How does a binder cover a row of exposed aromatic rings while also accommodating the polar side chains beside them? That is the problem posed by this site on an Escherichia coli glycosyltransferase, whose sequence here may be just one domain. One helical stretch is crowded with phenylalanines, and another mixes charged, polar and hydrophobic residues. The binder is a nanobody. Both the structures and the effect of each change are computed, not measured.

Target sequence: MINKTIIFDERPAASVASSFHVAYGIDKNFLFFFFFSITSVLLHNNDVSFVFHVFIDDIPEADIQRLSQLAKSYHTCIQIHLVNCERLK

Starting nanobody: QVQLQESGGGLVQAGGSLRLSCAASGNISSIYAMGWYRQAPGKERELVAGINDDRSAKYADSVKGRFTISRDNAKNTVYLQMNSLKPEDTAVYYCAVLATTRDDPETLPLYWGQGTQVTVSS

Here is the predicted structure of the unmutated complex.
């Protein structure tokens, strides 16, 4: 089901235990919209700590690096879960 | 530093059209994605539309079928064609850019414009 998980955790240590977890299932062609979408969440909930879970079957290396920088920029946690894609979704 | 120059806002009658433009310039290597947010008075800033460097686009449900985002990669400019405008589209519209920096092309800083007012009268 999940083959590999990549974690970028840039949260302050004090906020780790109280984080809300949010999950997204997306394909690689819409990663840019995920970036914009979580920005809206963070802007409206600036006092809340989040862990963002991305479930995706294939992700380019450049997009992995973009998610790393997104976590750094917003002091949040992003976990990338590489999953097996069923033939018929 | 990235500078975003927005234009095309204004006052329009319900059912009318406007086209917003946003040009990005400054100290960047390339632009990955560009988009538009909007904020009505007393409301949350919400994502309206985004477009990546291969011109794949995504829209908020509230604007699908009425708004079209496009980009000119040579000019680092994004456009929002807004048709069939409604009074509830009244907001300040903000350009947003995801861009690489010169020193680290894998970084993806987020830049914001100053916003442009769109007012739709009934």
């Amino acid at each position: 089901m999940i083959n590999k998980t990549i974690i970028f955790d840039e949260r302050p240590a004090a906020s780790v235990a109280s984080s809300f977890h949010v999950a997204y299932g997306i394909d690689k062609n819409f990663l840019f919209f995920f970036f914009f979408s979580i920005t809206s969440v963070l802007l409206h909930n600036n006092d809340v700590s989040f862990v963002f879970h991305v479930f995706i079957d294939d992700i380019p290396e450049a997009d992995i690096q973009r998610l790393s920088q997104l976590a750094k920029s917003y002091h949040t946690c992003i976990q990338i879960h590489l999953v097996n894609c069923e033939r018929l979704k | 530093q990235v500078q975003l120059q927005e234009s095309g806002g204004g006052l329009v009658q319900a059912g009318g059209s406007l086209r917003l433009s946003c040009a990005a310039s400054g100290n960047i290597s390339s632009i990955y994605a560009m988009g538009w947010y909007r904020q009505a008075p007393g409301k949350e800033r919400e994502l309206v539309a985004g477009i990546n460097d291969d011109r794949s686009a995504k829209y908020a449900d509230s604007v699908k079928g009425r708004f079209t985002i496009s980009r000119d990669n040579a000019k680092n400019t994004v456009y929002l064609q807004m048709n069939s405008l409604k009074p509830e589209d009244t907001a300040v519209y903000y350009c947003a850019v995801l861009a690489t920096t010169r020193d680290d092309p894998e970084t993806l800083p987020l830049y914001w414009g100053q916003g442009t007012q769109v007012t739709v009268s009934s």

Numbering is sequential along each chain and follows no antibody scheme. At the start, the binder's Ala33, Tyr37, Leu47, Leu98 and Leu110 surround target Phe36. Its Tyr32, Asn52, Lys58 and Leu108 cover neighbouring phenylalanines, while its framework residues Glu44, Arg45 and Trp112 reach the patch formed by target Leu43 and His44. Each variant is made from the best design so far, which I call the parent.

Due to A33G+E106Q, the predicted interaction is severely undermined. In the parent, binder Ala33 in CDR1 rests on target Phe32 and Phe36, whereas binder Glu106 in CDR3 only grazes target Gln69. The variant cannot be placed reliably. Losing the alanine's methyl group seems the likelier cause, but the changes are not separated.

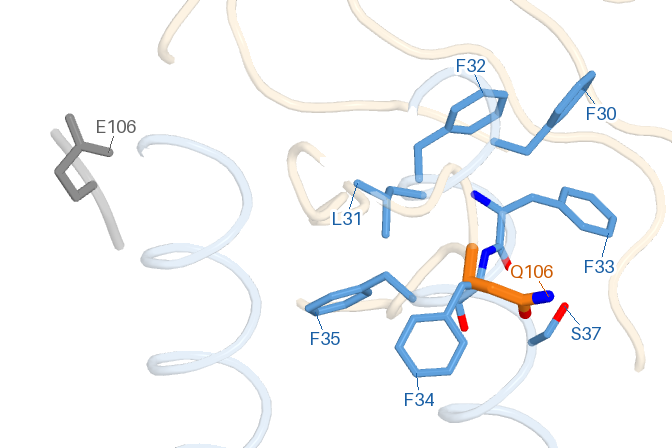
E106Q, laid onto the parent's pose, with target Phe32, Phe33 and Phe35; in close-ups the old side chain is gray, the new one orange and target residues blue. Each close-up shows one of several predicted models, with close polar atoms joined by dashes; the text counts only contacts that most of the models share.

The binder is changed by G50E+L108T, and what follows for predicted binding is a large impairment, with no dependable pose. Binder Gly50 lies just beside target Phe32 and Phe33, where a carboxylate would probably be crowded and poorly solvated. Threonine also shortens binder Leu108, which lies against target Phe35 and Arg66. Either could be responsible.

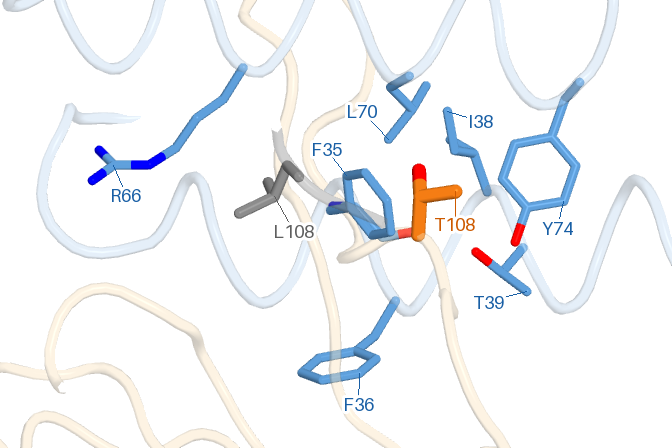
L108T, laid onto the parent's pose, with target Phe35, Arg66 and Leu70.

In terms of predicted binding, L110V makes the binder far inferior to the parent. Binder Leu110 in CDR3 touches target Phe36 and Thr39, and with valine no convincing complex emerges. Hydrophobicity alone is evidently insufficient here; the shorter reach or the branching next to the backbone may be at fault.

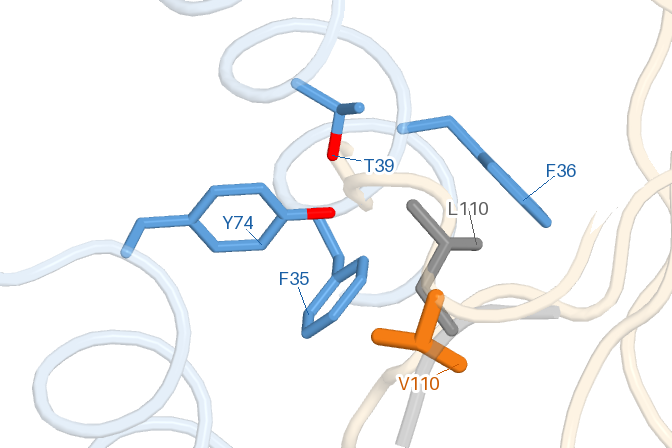
L110V, laid onto the parent's pose, with target Phe36 and Thr39.

As far as modelled binding goes, S56Y+L110P is beneficial, and this variant becomes the parent. In CDR2, binder Ser56 hardly reaches target Asn29 and Phe32, but tyrosine lies against target Asn29 and Phe30. At binder position 110, proline trades target Phe36 and Thr39 for Tyr74. Wider coverage of the target's loop or a stiffer CDR3 could each explain the gain.

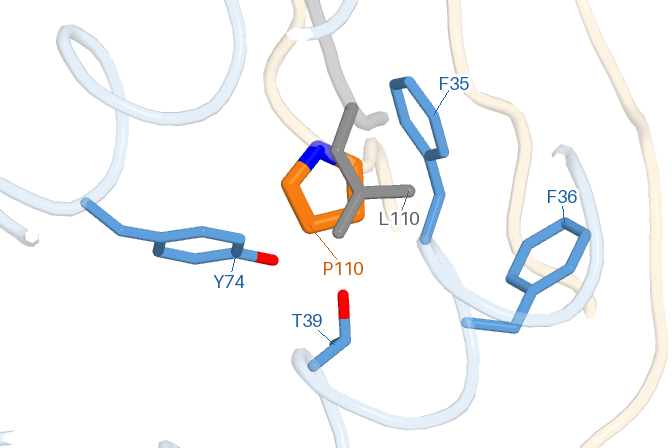
L110P with target Phe36, Thr39 and Tyr74.

When binding is computed for the Y56R variant, the result is near parity with the parent, so tyrosine stays. Binder Arg56 keeps the contact with target Asn29 and gives up Phe30. That suggests the meeting of two aromatic rings is dispensable at this edge, at least when another long side chain takes over.

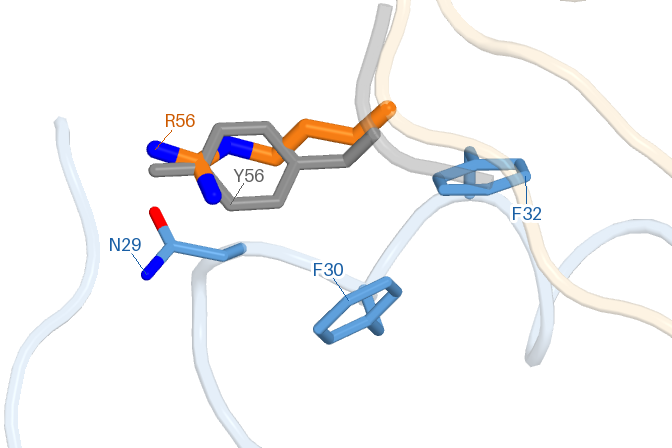
Y56R with target Asn29, Phe30 and Phe32.

For the P109R+P110L variant, the expected strength of binding shrinks. The restored binder Leu110 returns to target Phe36 and Thr39. Binder Arg109 only brushes target Ser73 and Tyr74, much as the proline brushed Ser73. Elsewhere, binder Tyr32 gains a hydrogen bond to target Asp63, and binder Trp112 leaves target Thr39. Removing both prolines may loosen the loop.

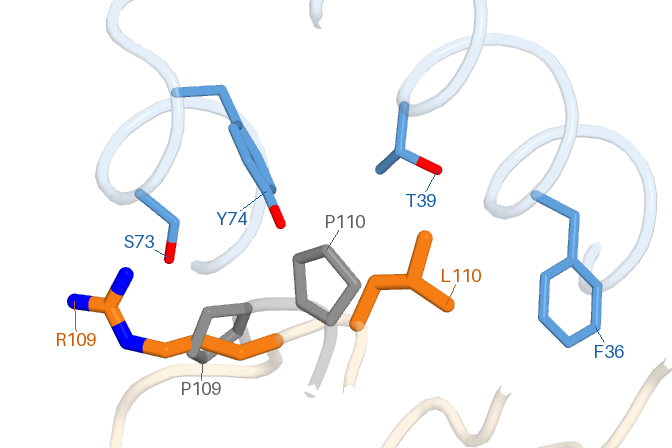
P109R+P110L with target Phe36, Thr39, Ser73 and Tyr74.

Due to Y32R+D53G, the modelled interaction is badly undermined, and no reliable pose remains. The parent's Tyr32 lies on target Phe32, Phe35 and Arg66 and hydrogen-bonds to the Phe32 backbone, while the parent's Asp53 forms a salt bridge with that arginine. The changes remove an acid and put a positive charge near target Arg66, so repulsion plausibly compounds the lost packing.

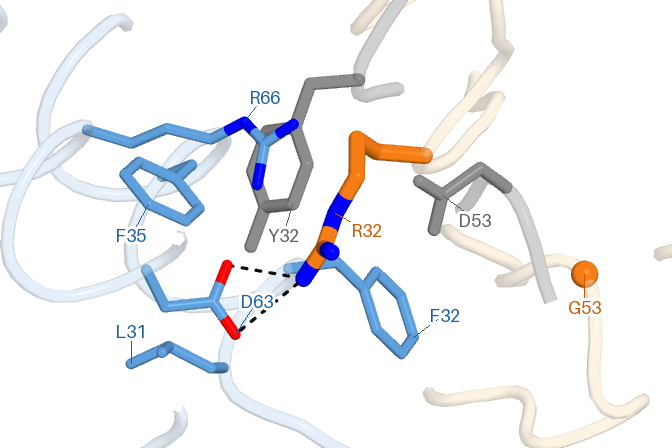
Y32R+D53G, laid onto the parent's pose, with target Phe32, Phe35 and Arg66.

The binder is changed by L108R, and predicted binding is enhanced, so the change is carried forward. Binder Leu108 packs against target Phe35, Arg66 and Gln69, with a backbone hydrogen bond to Ser73; arginine merely skims target Leu70 and Ser73. Around it, binder Tyr32 gains a hydrogen bond to target Asp63, and target Gln69 exchanges the backbone of binder Pro105 for that of Thr107 while also meeting binder Glu106. The binder loses its Asp53 salt bridge and its Pro110 contact with target Tyr74. Arginine's own contacts do not explain the gain, which may come from the loop resettling.

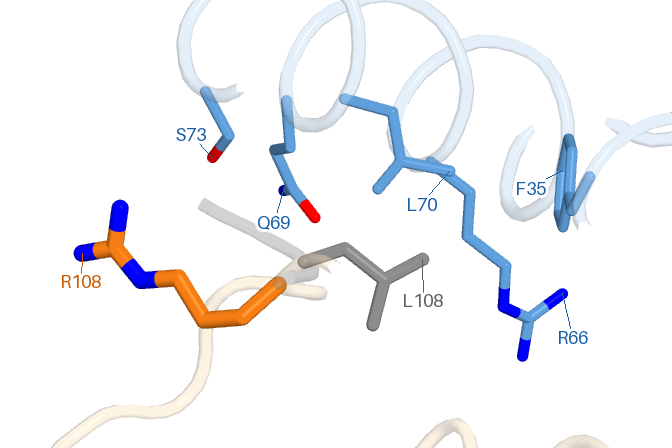
L108R with target Phe35, Arg66, Gln69, Leu70 and Ser73.

In terms of expected binding, Y32F+A33P leaves the binder far inferior to the parent. The nanobody adopts a different pose, in which its residues 32 and 33 abandon the phenylalanine helix for target Val22 and Tyr24, respectively. Phenylalanine lacks tyrosine's hydrogen-bonding hydroxyl, and proline restricts the backbone and removes its amide hydrogen, so CDR1 may no longer fit the original site.

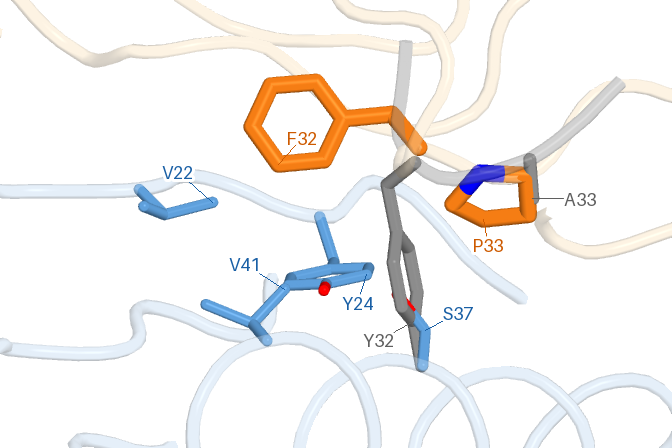
Y32F+A33P, with the parent laid onto the new pose, and target Val22 and Tyr24.

As far as computed binding goes, L98F+T107F is beneficial, and both changes are kept. Binder Phe98 meets target Phe35 and Phe36, as leucine did, but with a broader surface. Binder Phe107 retains threonine's contacts with target Arg66 and Leu70 and its backbone bond to Gln69, and replaces a side-chain hydrogen bond to Gln69 with packing on that residue and Phe35. Binder Tyr37 now reaches target Ser40, although binder Tyr32 loses its bond to the target backbone and binder Pro110 leaves target Phe36. Fuller burial of the target's rings is a reasonable explanation, with the credit undivided.

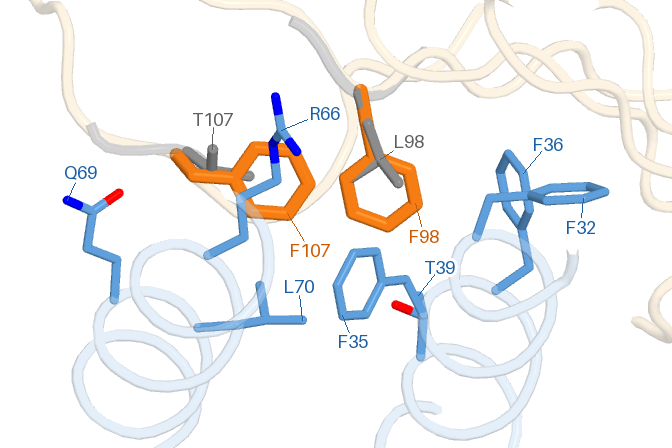
L98F+T107F with target Phe35, Phe36, Arg66, Gln69 and Leu70.

When binding is modelled for P109R+P110V, the result is a heavy loss relative to the parent, without a trustworthy pose. By now binder Pro109 nestles against target Leu70, Ser73 and Tyr74, and binder Pro110 against target Thr39. Replacing both probably sacrifices compact packing and backbone restraint together.

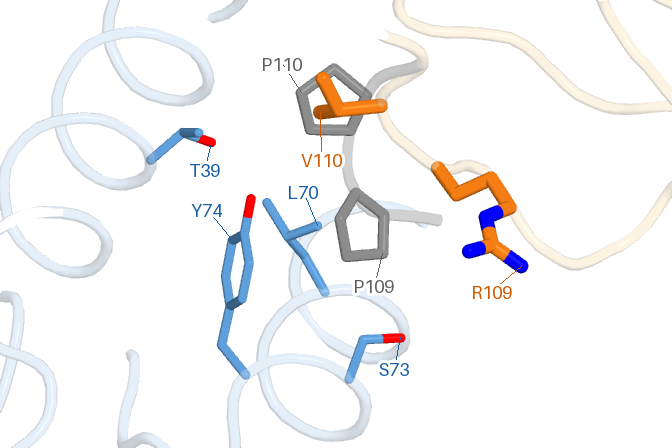
P109R+P110V, laid onto the parent's pose, with target Thr39, Leu70, Ser73 and Tyr74.

For the Y32F+P109R variant, the predicted strength of binding shrinks sharply. Binder Phe32 preserves tyrosine's packing but cannot hydrogen-bond to target Asp63. Binder Arg109 forms hydrogen bonds with target Ser73 and still touches Tyr74, but loses Leu70; binder Tyr37 also leaves target Ser40. The new hydrogen bonds, which must compete with water, apparently do not repay these losses.

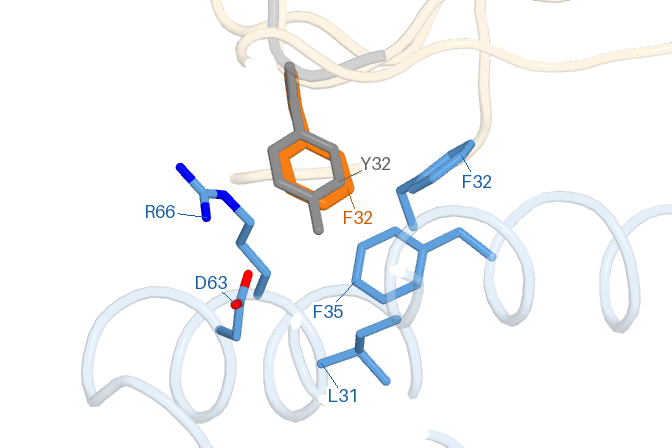
Y32F with target Phe32, Phe35, Asp63 and Arg66.

Due to F98S+P109L, the computed interaction is greatly weakened. Binder Ser98 loses target Phe35 and scarcely reaches Phe36. Binder Leu109 keeps target Ser73 and Tyr74, but neither it nor binder Phe107 holds target Leu70. Binder Pro110 picks up target Phe36, while binder Tyr37 loses target Ser40. I suspect a poorly filled space over the rings, though both changes may contribute.

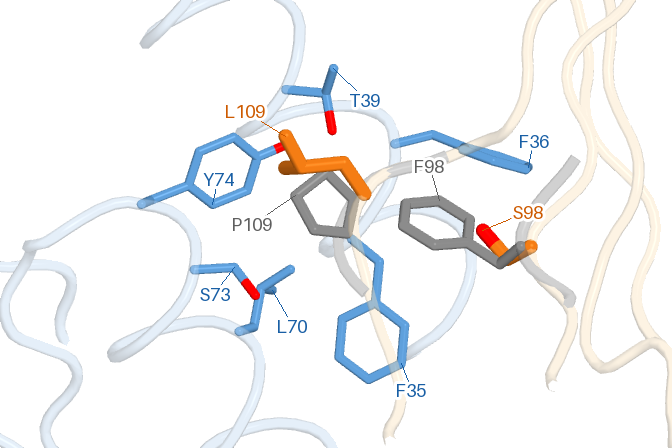
F98S+P109L with target Phe35, Phe36, Leu70, Ser73 and Tyr74.

The binder is changed by P110V alone, and the modelled consequence for binding is impairment. Valine gives up proline's contact with target Thr39 and only grazes Tyr74. Binder Phe107 loses target Leu70 and its backbone bond to Gln69, and binder Tyr37 loses target Ser40, although binder Tyr32 regains its bond to the target backbone. Such spreading effects suggest that position 110 helps set the shape of CDR3.

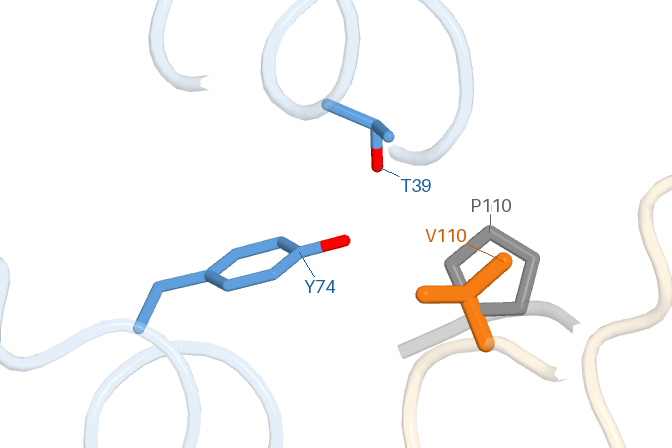
P110V with target Thr39 and Tyr74.

In terms of predicted binding, Y32H puts the binder about on par with the parent, which is retained. Histidine stays against target Phe35 and Arg66, without tyrosine's contact to target Phe32 or its hydrogen bond to Asp63. That bond therefore looks dispensable, at least when a polar ring occupies the position.

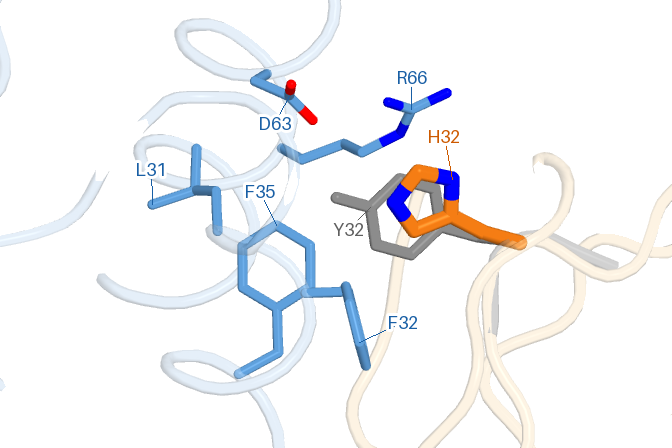
Y32H with target Phe32, Phe35, Asp63 and Arg66.

As far as expected binding goes, Y32F+K58I is detrimental. Binder Phe32 again keeps its packing and loses the bond to target Asp63. Binder Ile58 retains lysine's contacts with target Phe30 and Phe33, and both it and binder Tyr56 add target Phe32, while binder Tyr37 leaves target Ser40. Added hydrophobic contact is thus no guarantee of improvement, and the contacts do not settle which change is costly.

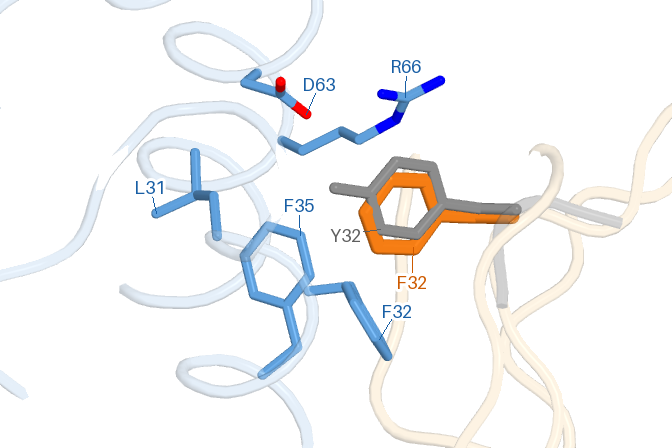
Y32F with target Leu31, Phe32, Phe35, Asp63 and Arg66.

Binding computed for Y32L+A33V shows a loss relative to the parent. Of tyrosine's partners, binder Leu32 keeps only target Arg66. Binder Val33 touches target Phe32 and Phe36 just as alanine does, and binder Tyr37 again loses target Ser40. The missing ring is the more visible cause, although valine's extra bulk may matter too.

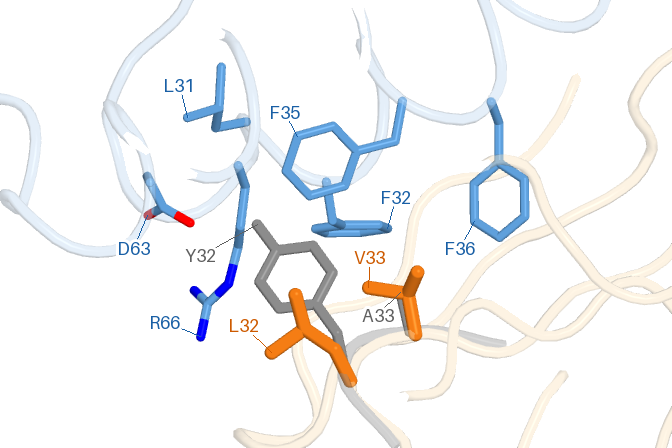
Y32L+A33V with target Phe32, Phe35, Phe36 and Arg66.

For the F98Q variant, the modelled strength of binding falls steeply. Glutamine still touches target Phe36 but loses Phe35, and a new backbone hydrogen bond from binder Arg45 to target Ser40 does not compensate. This change isolates binder position 98, where a polar amide presumably pays to shed water and finds no good partner among the rings.

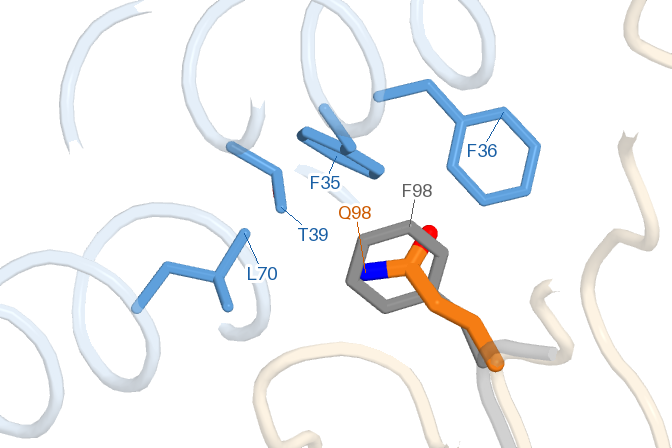
F98Q with target Phe35, Phe36, Thr39 and Leu70.

With F107L, the predicted interaction is essentially undisturbed, and the parent stays. Leucine keeps the packing on target Phe35 and Arg66 and the backbone bond to Gln69. It no longer packs against target Gln69 or Leu70, and binder Pro109 also leaves Leu70. The retained contacts seem sufficient, with no need for an aromatic ring here.

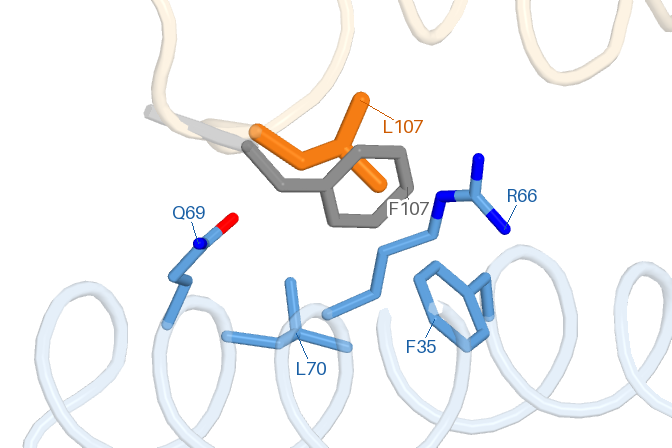
F107L with target Phe35, Arg66, Gln69 and Leu70.

The best design overall carries S56Y+L98F+T107F+L108R+L110P. It is predicted to bind far better than the starting nanobody, and its interface is modelled with confidence.

Final sequence: QVQLQESGGGLVQAGGSLRLSCAASGNISSIYAMGWYRQAPGKERELVAGINDDRYAKYADSVKGRFTISRDNAKNTVYLQMNSLKPEDTAVYYCAVFATTRDDPEFRPPYWGQGTQVTVSS

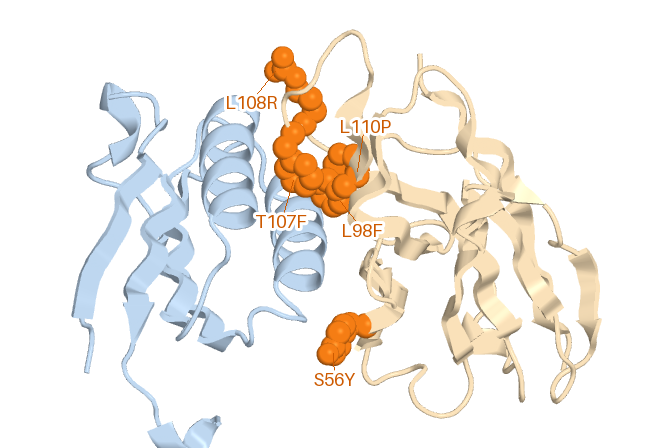
The final complex, with the target pale blue, the binder pale orange and side chains that differ from the start as orange spheres.

The predictions favor a binder that covers target Phe35 and Phe36 with well-fitted hydrophobic side chains. Binder position 98 is the clearest case: phenylalanine serves in the best design and glutamine is very costly, though phenylalanine's advantage over leucine is never isolated. Binder position 107 accepts phenylalanine or leucine, position 32 a polar ring such as tyrosine or histidine, and position 56 tyrosine or arginine. At binder position 108, arginine is preferred to leucine despite little direct contact. The binder's Pro109 and Pro110 appear to supply both packing and loop shape, while its framework Tyr37, Glu44, Arg45, Leu47 and Trp112 complete the interface, their preferences untested.

The predictions argue against polar side chains at binder position 98 and valine at 110. On the weaker evidence of paired changes, they also favor keeping the binder's small Ala33 and Gly50, leaving its Pro109 in place, and avoiding phenylalanine, leucine or arginine at its position 32.